# Designing a minibinder against an NlpC/P60 domain

Our target was an NlpC/P60 domain-containing protein from Veronia, a member of a family best known for enzymes that cut bacterial cell-wall peptides. The binder was an 88-residue helical minibinder. Every structure and every verdict on binding here was computed; nothing was measured at the bench.

Target sequence: MTRWYLLPVIMLFTGCVANQAVVNTAEPDQDEHFFHLPAFKHPPSANMIKARLETLFKEWKGTPYKWGGNSKRGIDCSAFTQISYKQIFSMHLPRTTRYQVSYGKRISLSEIDTGDLIFFKTRRDGYHVGIYIDENSFVHASTSKGVTISKLDSPYWTRAFWQVRRYF

Starting binder sequence: QEEELFLEYATLKQAEKFYARNPSPAGNFLLFFVHRYHKLREKKKEKSLEEAKKEFIKNFSEEDRKEFEKAFKAFLKFLKEEAKEEEQ

Here is the predicted structure of the unmutated complex.
Amino acid sequence: MTRWYLLPVIMLFTGCVANQAVVNTAEPDQDEHFFHLPAFKHPPSANMIKARLETLFKEWKGTPYKWGGNSKRGIDCSAFTQISYKQIFSMHLPRTTRYQVSYGKRISLSEIDTGDLIFFKTRRDGYHVGIYIDENSFVHASTSKGVTISKLDSPYWTRAFWQVRRYF
Amino acid sequence: QEEELFLEYATLKQAEKFYARNPSPAGNFLLFFVHRYHKLREKKKEKSLEEAKKEFIKNFSEEDRKEFEKAFKAFLKFLKEEAKEEEQ
């Protein structure tokens, strides 16, 4: 009950309040518009998005998976989509897969297009996310292979498929 | 054979309508098969329905192959019912 009060100096030194204050200073209306209505009325073409994905993949391929990671030393699936969307669309995705799947426009598989976020249920309590490229491929941070391109028609990924979201 | 029914009535919209009624891993297999087959047809590179099915399930486990075939048969039945209603 008093655990927080017993360590007040450490809380102040870590800067946790300052980090939360920076996050909390974001205006609610701008944050709501940013997540519900993509900033672009005229998004990059599919060919441009694909070219940017290819450049990004060359830079990041083989980066090992690390839960909570966000760097070349290790990255998780939602951090990889977050970094990718910042570079491709100048857009800030939520940090976690659970929040990424909660925003954007839900897209039917028949309307999937290059750059869409594709979500999977890979474990009982785990979600996974990647970026659709074309036809049969998506790029993602794989737990076993690091940043890689995988095939959607593999039994594993087809079975795990959950939904598609478009933020742009 | 069932190929004529599939080629004429198995649209992406119908596959999604069927999937919405049957959300399951077997439904996922069917949805992705129809999606892939239509992409190949758009490029005029599709094979026969039987060859396309064989290639799609090539690396499936025996259990997954059975689930796909079951879902495929159910989808054809759904398409037959849709075709009858269209005649009225």

Let us begin with how the starting design sat. Helix 3 of the binder did most of the work. Near its beginning, P25 and F29 lay against the target's helical stretch around R159, with F29 also reaching P155 and T158. N28 hydrogen-bonded to the target's backbone at T158, R159 and F161. Further along, F32 was surrounded by L109, L152, T158 and F161, while L31 and H35 rested on L109. R36 and K43 formed salt bridges with the target's D153 and E135.

Around that helix, binder residues L12 and E16 on helix 2 met the target's S108–S110 loop, with E16 hydrogen-bonding there. F60, in a loop, touched P155, and D64 on helix 5 paired with R159. Each design below changed one binder residue in the best design so far.

## 1. F32Y

The first substitution was F32Y, in the middle of helix 3. In silico, the F32Y variant's affinity declined sharply relative to the starting design, which therefore stayed in place.

F32 had been in a largely greasy setting, against the target's L109, L152, T158 and F161. Tyrosine keeps the aromatic ring but adds a polar hydroxyl. The model could not place this variant reliably on the target, so there were no new contacts to compare. A plausible reason is that the added hydroxyl suited those greasy surroundings poorly.

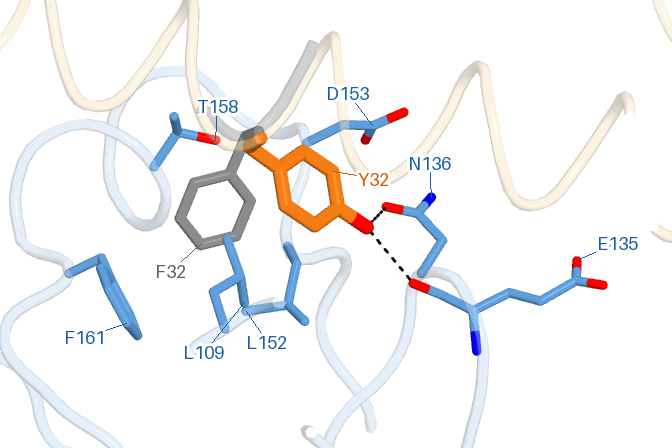
Close-up of F32Y, with the old side chain in gray, the new one in orange, and target residues including L109, L152, T158 and F161 in blue. Dashes in these pictures mark polar contacts in a single prediction; the discussion ignores those that don't recur across predictions.

## 2. F29L

Next came F29L, one turn earlier on helix 3. Carrying F29L, the binder was predicted to bind worse than the best design so far, and F29 was kept.

In the starting design, F29 lay across the target's P155, T158 and R159. Leucine is also hydrophobic, but it is smaller and has no aromatic ring. Again the model offered no dependable pose, so we could not see which contacts changed. The likely inference is that leucine covered this patch less well than the broad phenylalanine ring.

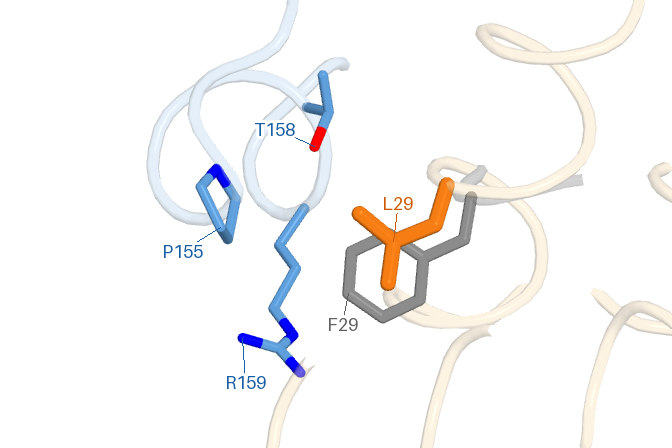
Close-up of F29L, with target residues P155, T158 and R159.

## 3. N28L

The third design carried N28L, right beside F29. With N28L, predicted binding weakened greatly, and the substitution was not carried forward.

The side chain of N28 had hydrogen-bonded to the target's backbone at T158, R159 and F161, and had also touched T158 and F161. Leucine is of similar size but cannot form hydrogen bonds through its side chain. No trustworthy pose came back for this variant. The loss of those polar links probably accounts for much of the decline.

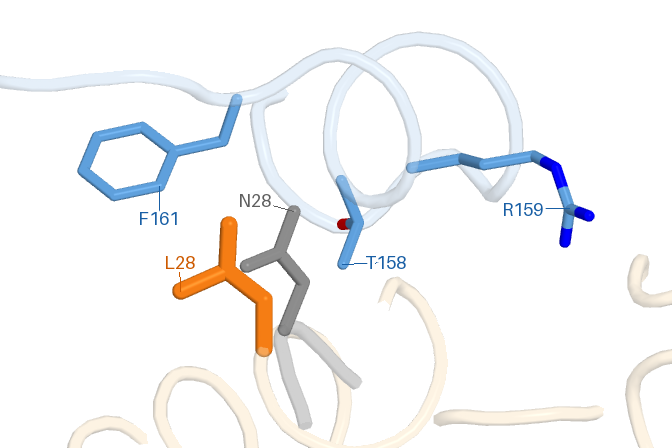
Close-up of N28L, with the variant laid onto the earlier design's pose and target residues T158, R159 and F161 shown.

## 4. H35I

We then moved along helix 3 to H35I. Our model estimated that H35I boosted binding by a large margin, so I35 became part of the best design so far.

H35 had touched only L109 on the target. I35 kept that contact and added one with S110. There was a price nearby: the binder's E16 lost its hydrogen bond to S108. The gain may reflect a greasy side chain suiting L109 better than the more polar histidine did.

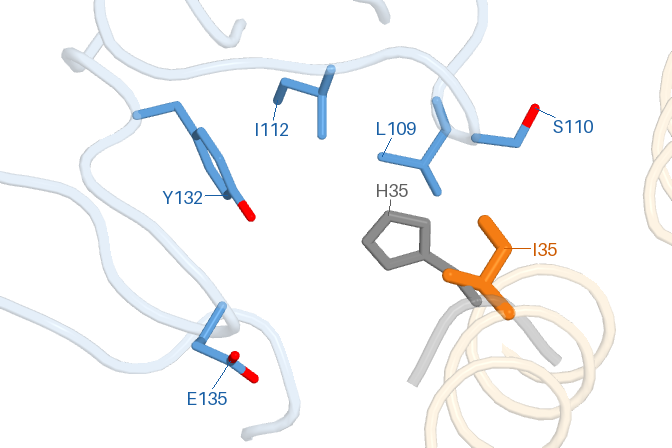
Close-up of H35I, with target residues including L109, S110 and Y132.

## 5. F32M

The next design returned to position 32, now with F32M. In silico, the F32M variant's affinity improved over the best design so far, and M32 was carried forward alongside I35.

The contacts shifted rather than simply growing. F32 had touched the target's L109, L152, T158 and F161; M32 touched L152, D153 and T158. Meanwhile, the binder's F29 picked up a contact with P155. Methionine is hydrophobic like phenylalanine, but slimmer and more flexible, which may have let it settle better among these residues. That also sits comfortably with the earlier tyrosine result, where the ring stayed and polarity was added.

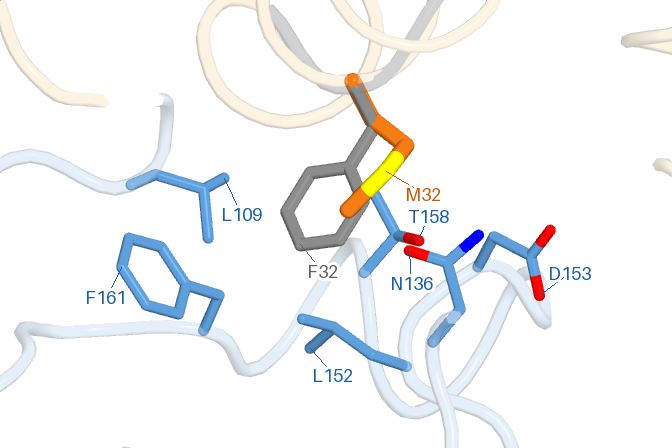
Close-up of F32M, with target residues including L109, L152, D153, T158 and F161.

## 6. N28D

Position 28 came up again with N28D. Carrying N28D, the binder was predicted to bind far worse than the best design so far, and N28 stayed.

Here the comparison is instructive. Aspartate is almost the same size as asparagine and is still polar, but it carries a negative charge. N28 had been hydrogen-bonded to the backbone of T158, R159 and F161, and the model found no reliable arrangement for D28. Since leucine had also failed here, polarity alone does not seem to be enough; the charge was probably unwelcome.

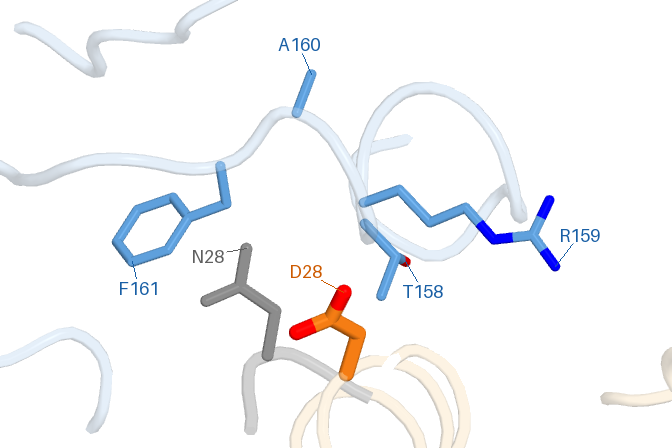
Close-up of N28D, with target residues T158, R159, A160 and F161.

## 7. E67N

Now to helix 5, and E67N. With E67N, predicted binding held about steady, and the best design so far kept E67.

In that design, E67 made a salt bridge with the target's R159, close to where D64 also paired with it. N67 has no charge, and it made no lasting contact with the target. Losing the bridge made little difference to the prediction, perhaps because D64 still supplied a negative charge near R159.

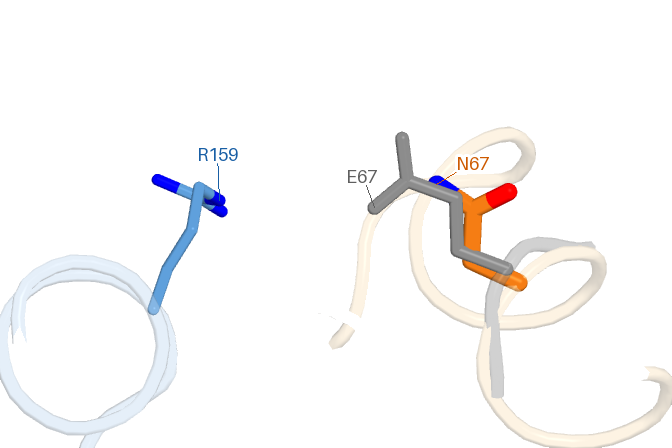
Close-up of E67N, with target residue R159.

## 8. E67D

The same position was then given E67D. Our model estimated that E67D improved binding, and D67 joined I35 and M32 in the best design so far.

Aspartate has the same negative charge as glutamate on a shorter side chain. D67 still formed a salt bridge with R159, so the listed contact was unchanged. The contacts therefore do not explain the gain, especially as removing the bridge altogether had cost so little. The shorter reach may have mattered, but that is only a guess.

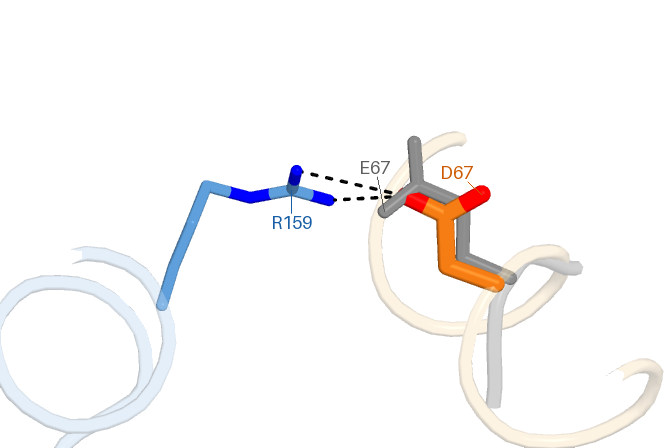
Close-up of E67D, with target residue R159.

## 9. I35L

We went back to helix 3 for I35L. In silico, the I35L variant's affinity fell far below that of the best design so far, and I35 was retained.

I35 had touched both L109 and S110; L35 kept only L109. Isoleucine and leucine have the same number of atoms and are similarly greasy, differing mainly in where they branch. That points to side-chain shape, and not just hydrophobicity, as the likely issue at this spot.

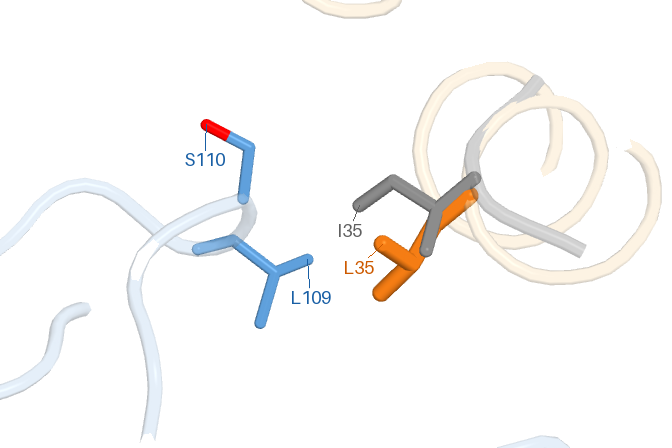
Close-up of I35L, with target residues L109 and S110.

## 10. E16K

On helix 2, the substitution was E16K. Carrying E16K, the binder was predicted to bind worse than the best design so far, so E16 remained.

E16 had been busy: it touched S108 and S110, hydrogen-bonded to the side chain of S110, and hydrogen-bonded to the backbone of L109 and S110. K16 reversed the charge and gave all of that up for a salt bridge with the target's E111. The binder's L12 also lost its contact with S110. One new ionic pair probably did not make up for a whole network on the loop.

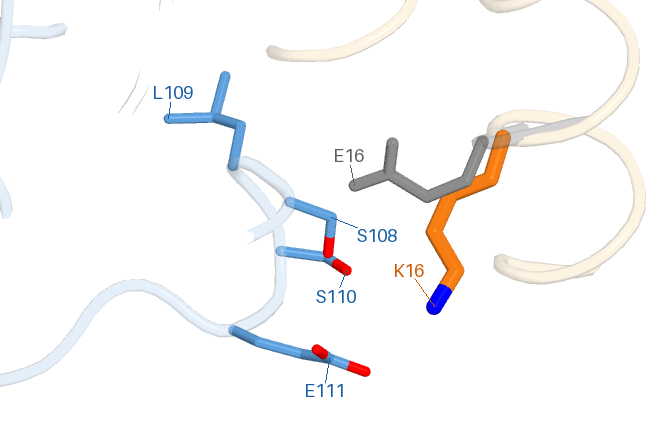
Close-up of E16K, with target residues S108, L109, S110 and E111.

## 11. A20E

One turn along helix 2 from E16 came A20E. With A20E, predicted binding stayed about level, and the best design so far was left as it was.

A20 had made no steady contact with the target. E20 reached R106 and formed a salt bridge, a natural pairing of opposite charges. At the same time, E16 lost its hydrogen bond to the backbone of L109. The gain and the loss may roughly have cancelled.

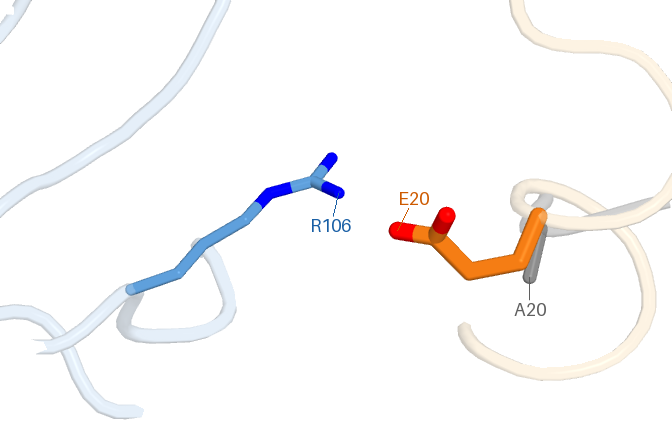
Close-up of A20E, with target residue R106.

## 12. P25K

At the beginning of helix 3, we looked at P25K. Our model estimated that P25K diminished binding, and P25 was kept.

Both side chains touched the target's R159, so the contact list shows no difference. What did change was charge: an uncharged proline gave way to a positive lysine beside a positive arginine. Repulsion between the two is a reasonable explanation.

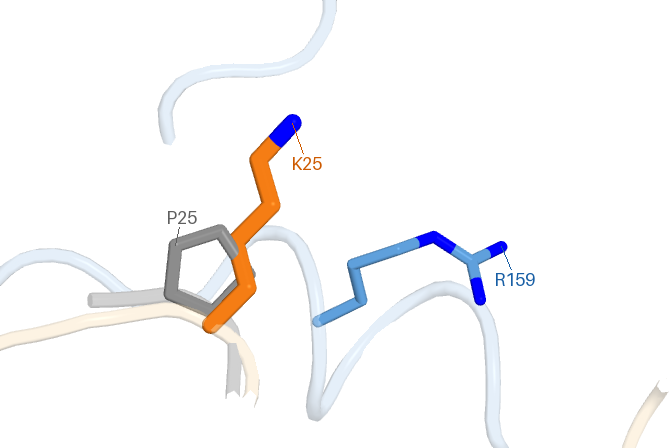
Close-up of P25K, with target residue R159.

## 13. L12F

Back on helix 2, the substitution was L12F. In silico, the L12F variant's affinity dropped far below that of the best design so far, which kept L12.

F12 still touched the target's S110, just as L12 had. The damage appeared next door, where E16 lost its hydrogen bonds to the backbone of L109 and S110 and its packing against S110. The bulkier ring may have disturbed the fit of helix 2 against this loop.

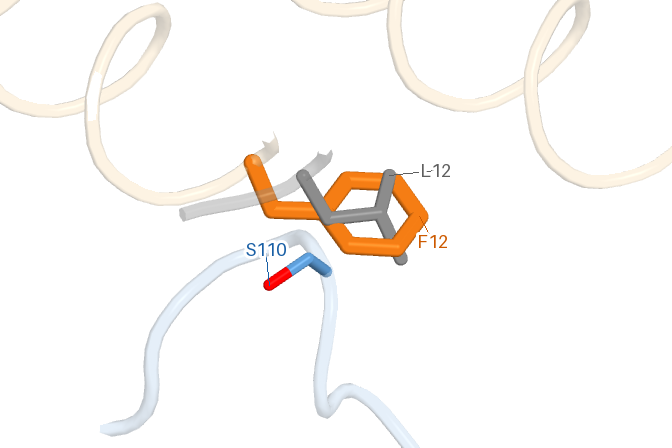
Close-up of L12F, with target residue S110.

## 14. F60L

In the binder's loop, the substitution was F60L. Carrying F60L, the binder was predicted to bind about as well as the best design so far, and F60 stayed.

F60 had rested on the target's P155, and L60 did the same. Both side chains are hydrophobic, and that was apparently enough for this contact; the aromatic ring did not seem to be needed.

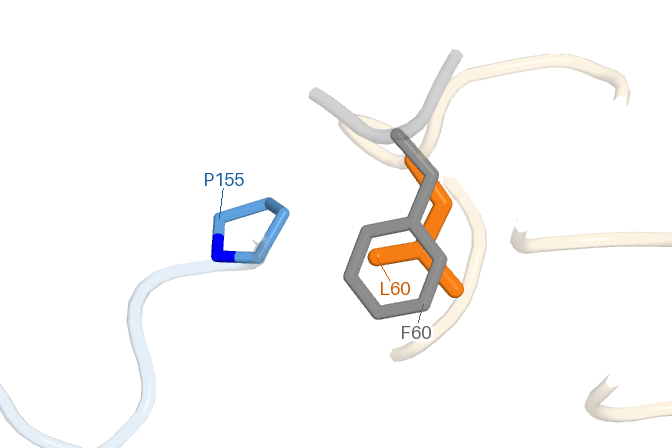
Close-up of F60L, with target residue P155.

## 15. F29S

Finally, position 29 was revisited with F29S. With F29S, predicted binding weakened severely, and F29 was kept.

F29 had covered P155, T158 and R159. S29 lost P155 and made only slight contact with the other two. Some neighbors gained contacts: N28 and D64 with R159, and M32 with L109. Others lost them: N28 its hydrogen bond to the backbone of T158, and E16 its hydrogen bond to the backbone of L109 and its packing on S110. A small polar side chain probably left too much of the patch uncovered.

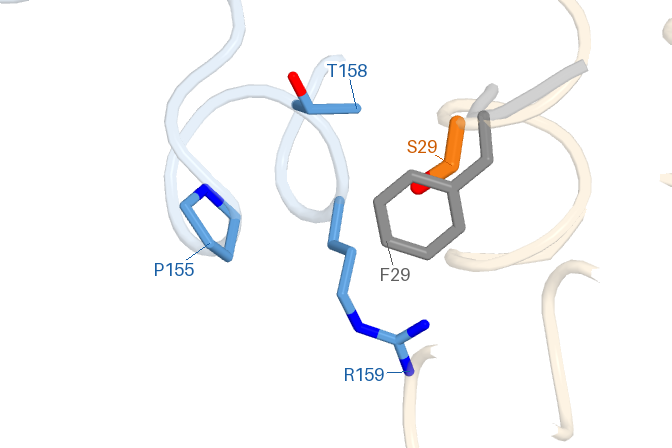
Close-up of F29S, with target residues P155, T158 and R159.

## Where the design ended up

The overall best design combined H35I, F32M and E67D. It was predicted to bind far better than the starting design, with a confidently modelled interface.

Final binder sequence: QEEELFLEYATLKQAEKFYARNPSPAGNFLLMFVIRYHKLREKKKEKSLEEAKKEFIKNFSEEDRKDFEKAFKAFLKFLKEEAKEEEQ

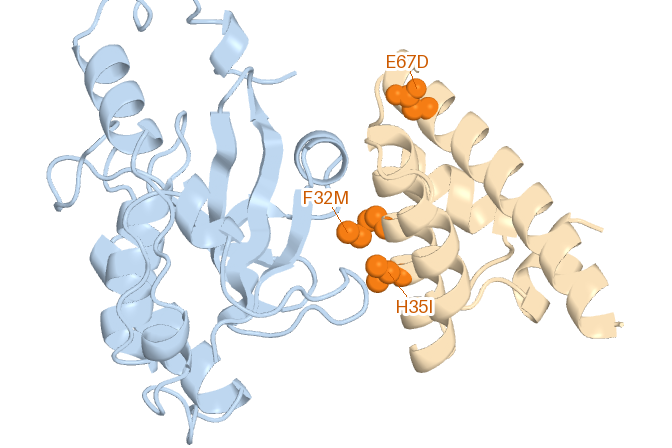
The whole final complex, with the target in pale blue, the binder in pale orange, and the side chains that differ from the start as orange spheres.

## What this target wants from a binder

The predictions favor a binder whose helix 3 carries the interface. Position 29 should be a large aromatic: phenylalanine outdid both leucine and serine over P155, T158 and R159. Position 28 should stay asparagine, neutral and able to hydrogen-bond to the target's backbone; greasy leucine and charged aspartate both fared far worse. At position 32, flexible, hydrophobic methionine was favored over phenylalanine, and tyrosine is best avoided. At position 35, isoleucine was favored over histidine and leucine, so shape seems to count as well as greasiness.

On helix 2, the predictions favor keeping E16 on the S108–S110 loop, and a leucine at position 12 that leaves it undisturbed. Adding a charge at position 20 brought no clear benefit.

Around the target's R159, negative charge looks welcome and positive charge risky: lysine at position 25 did worse than proline. At position 67, aspartate was favored, although the contacts do not show why. Position 60 accepted either phenylalanine or leucine against P155. L31, R36, K43 and D64 also touched the target, but they were never varied, so their importance remains open.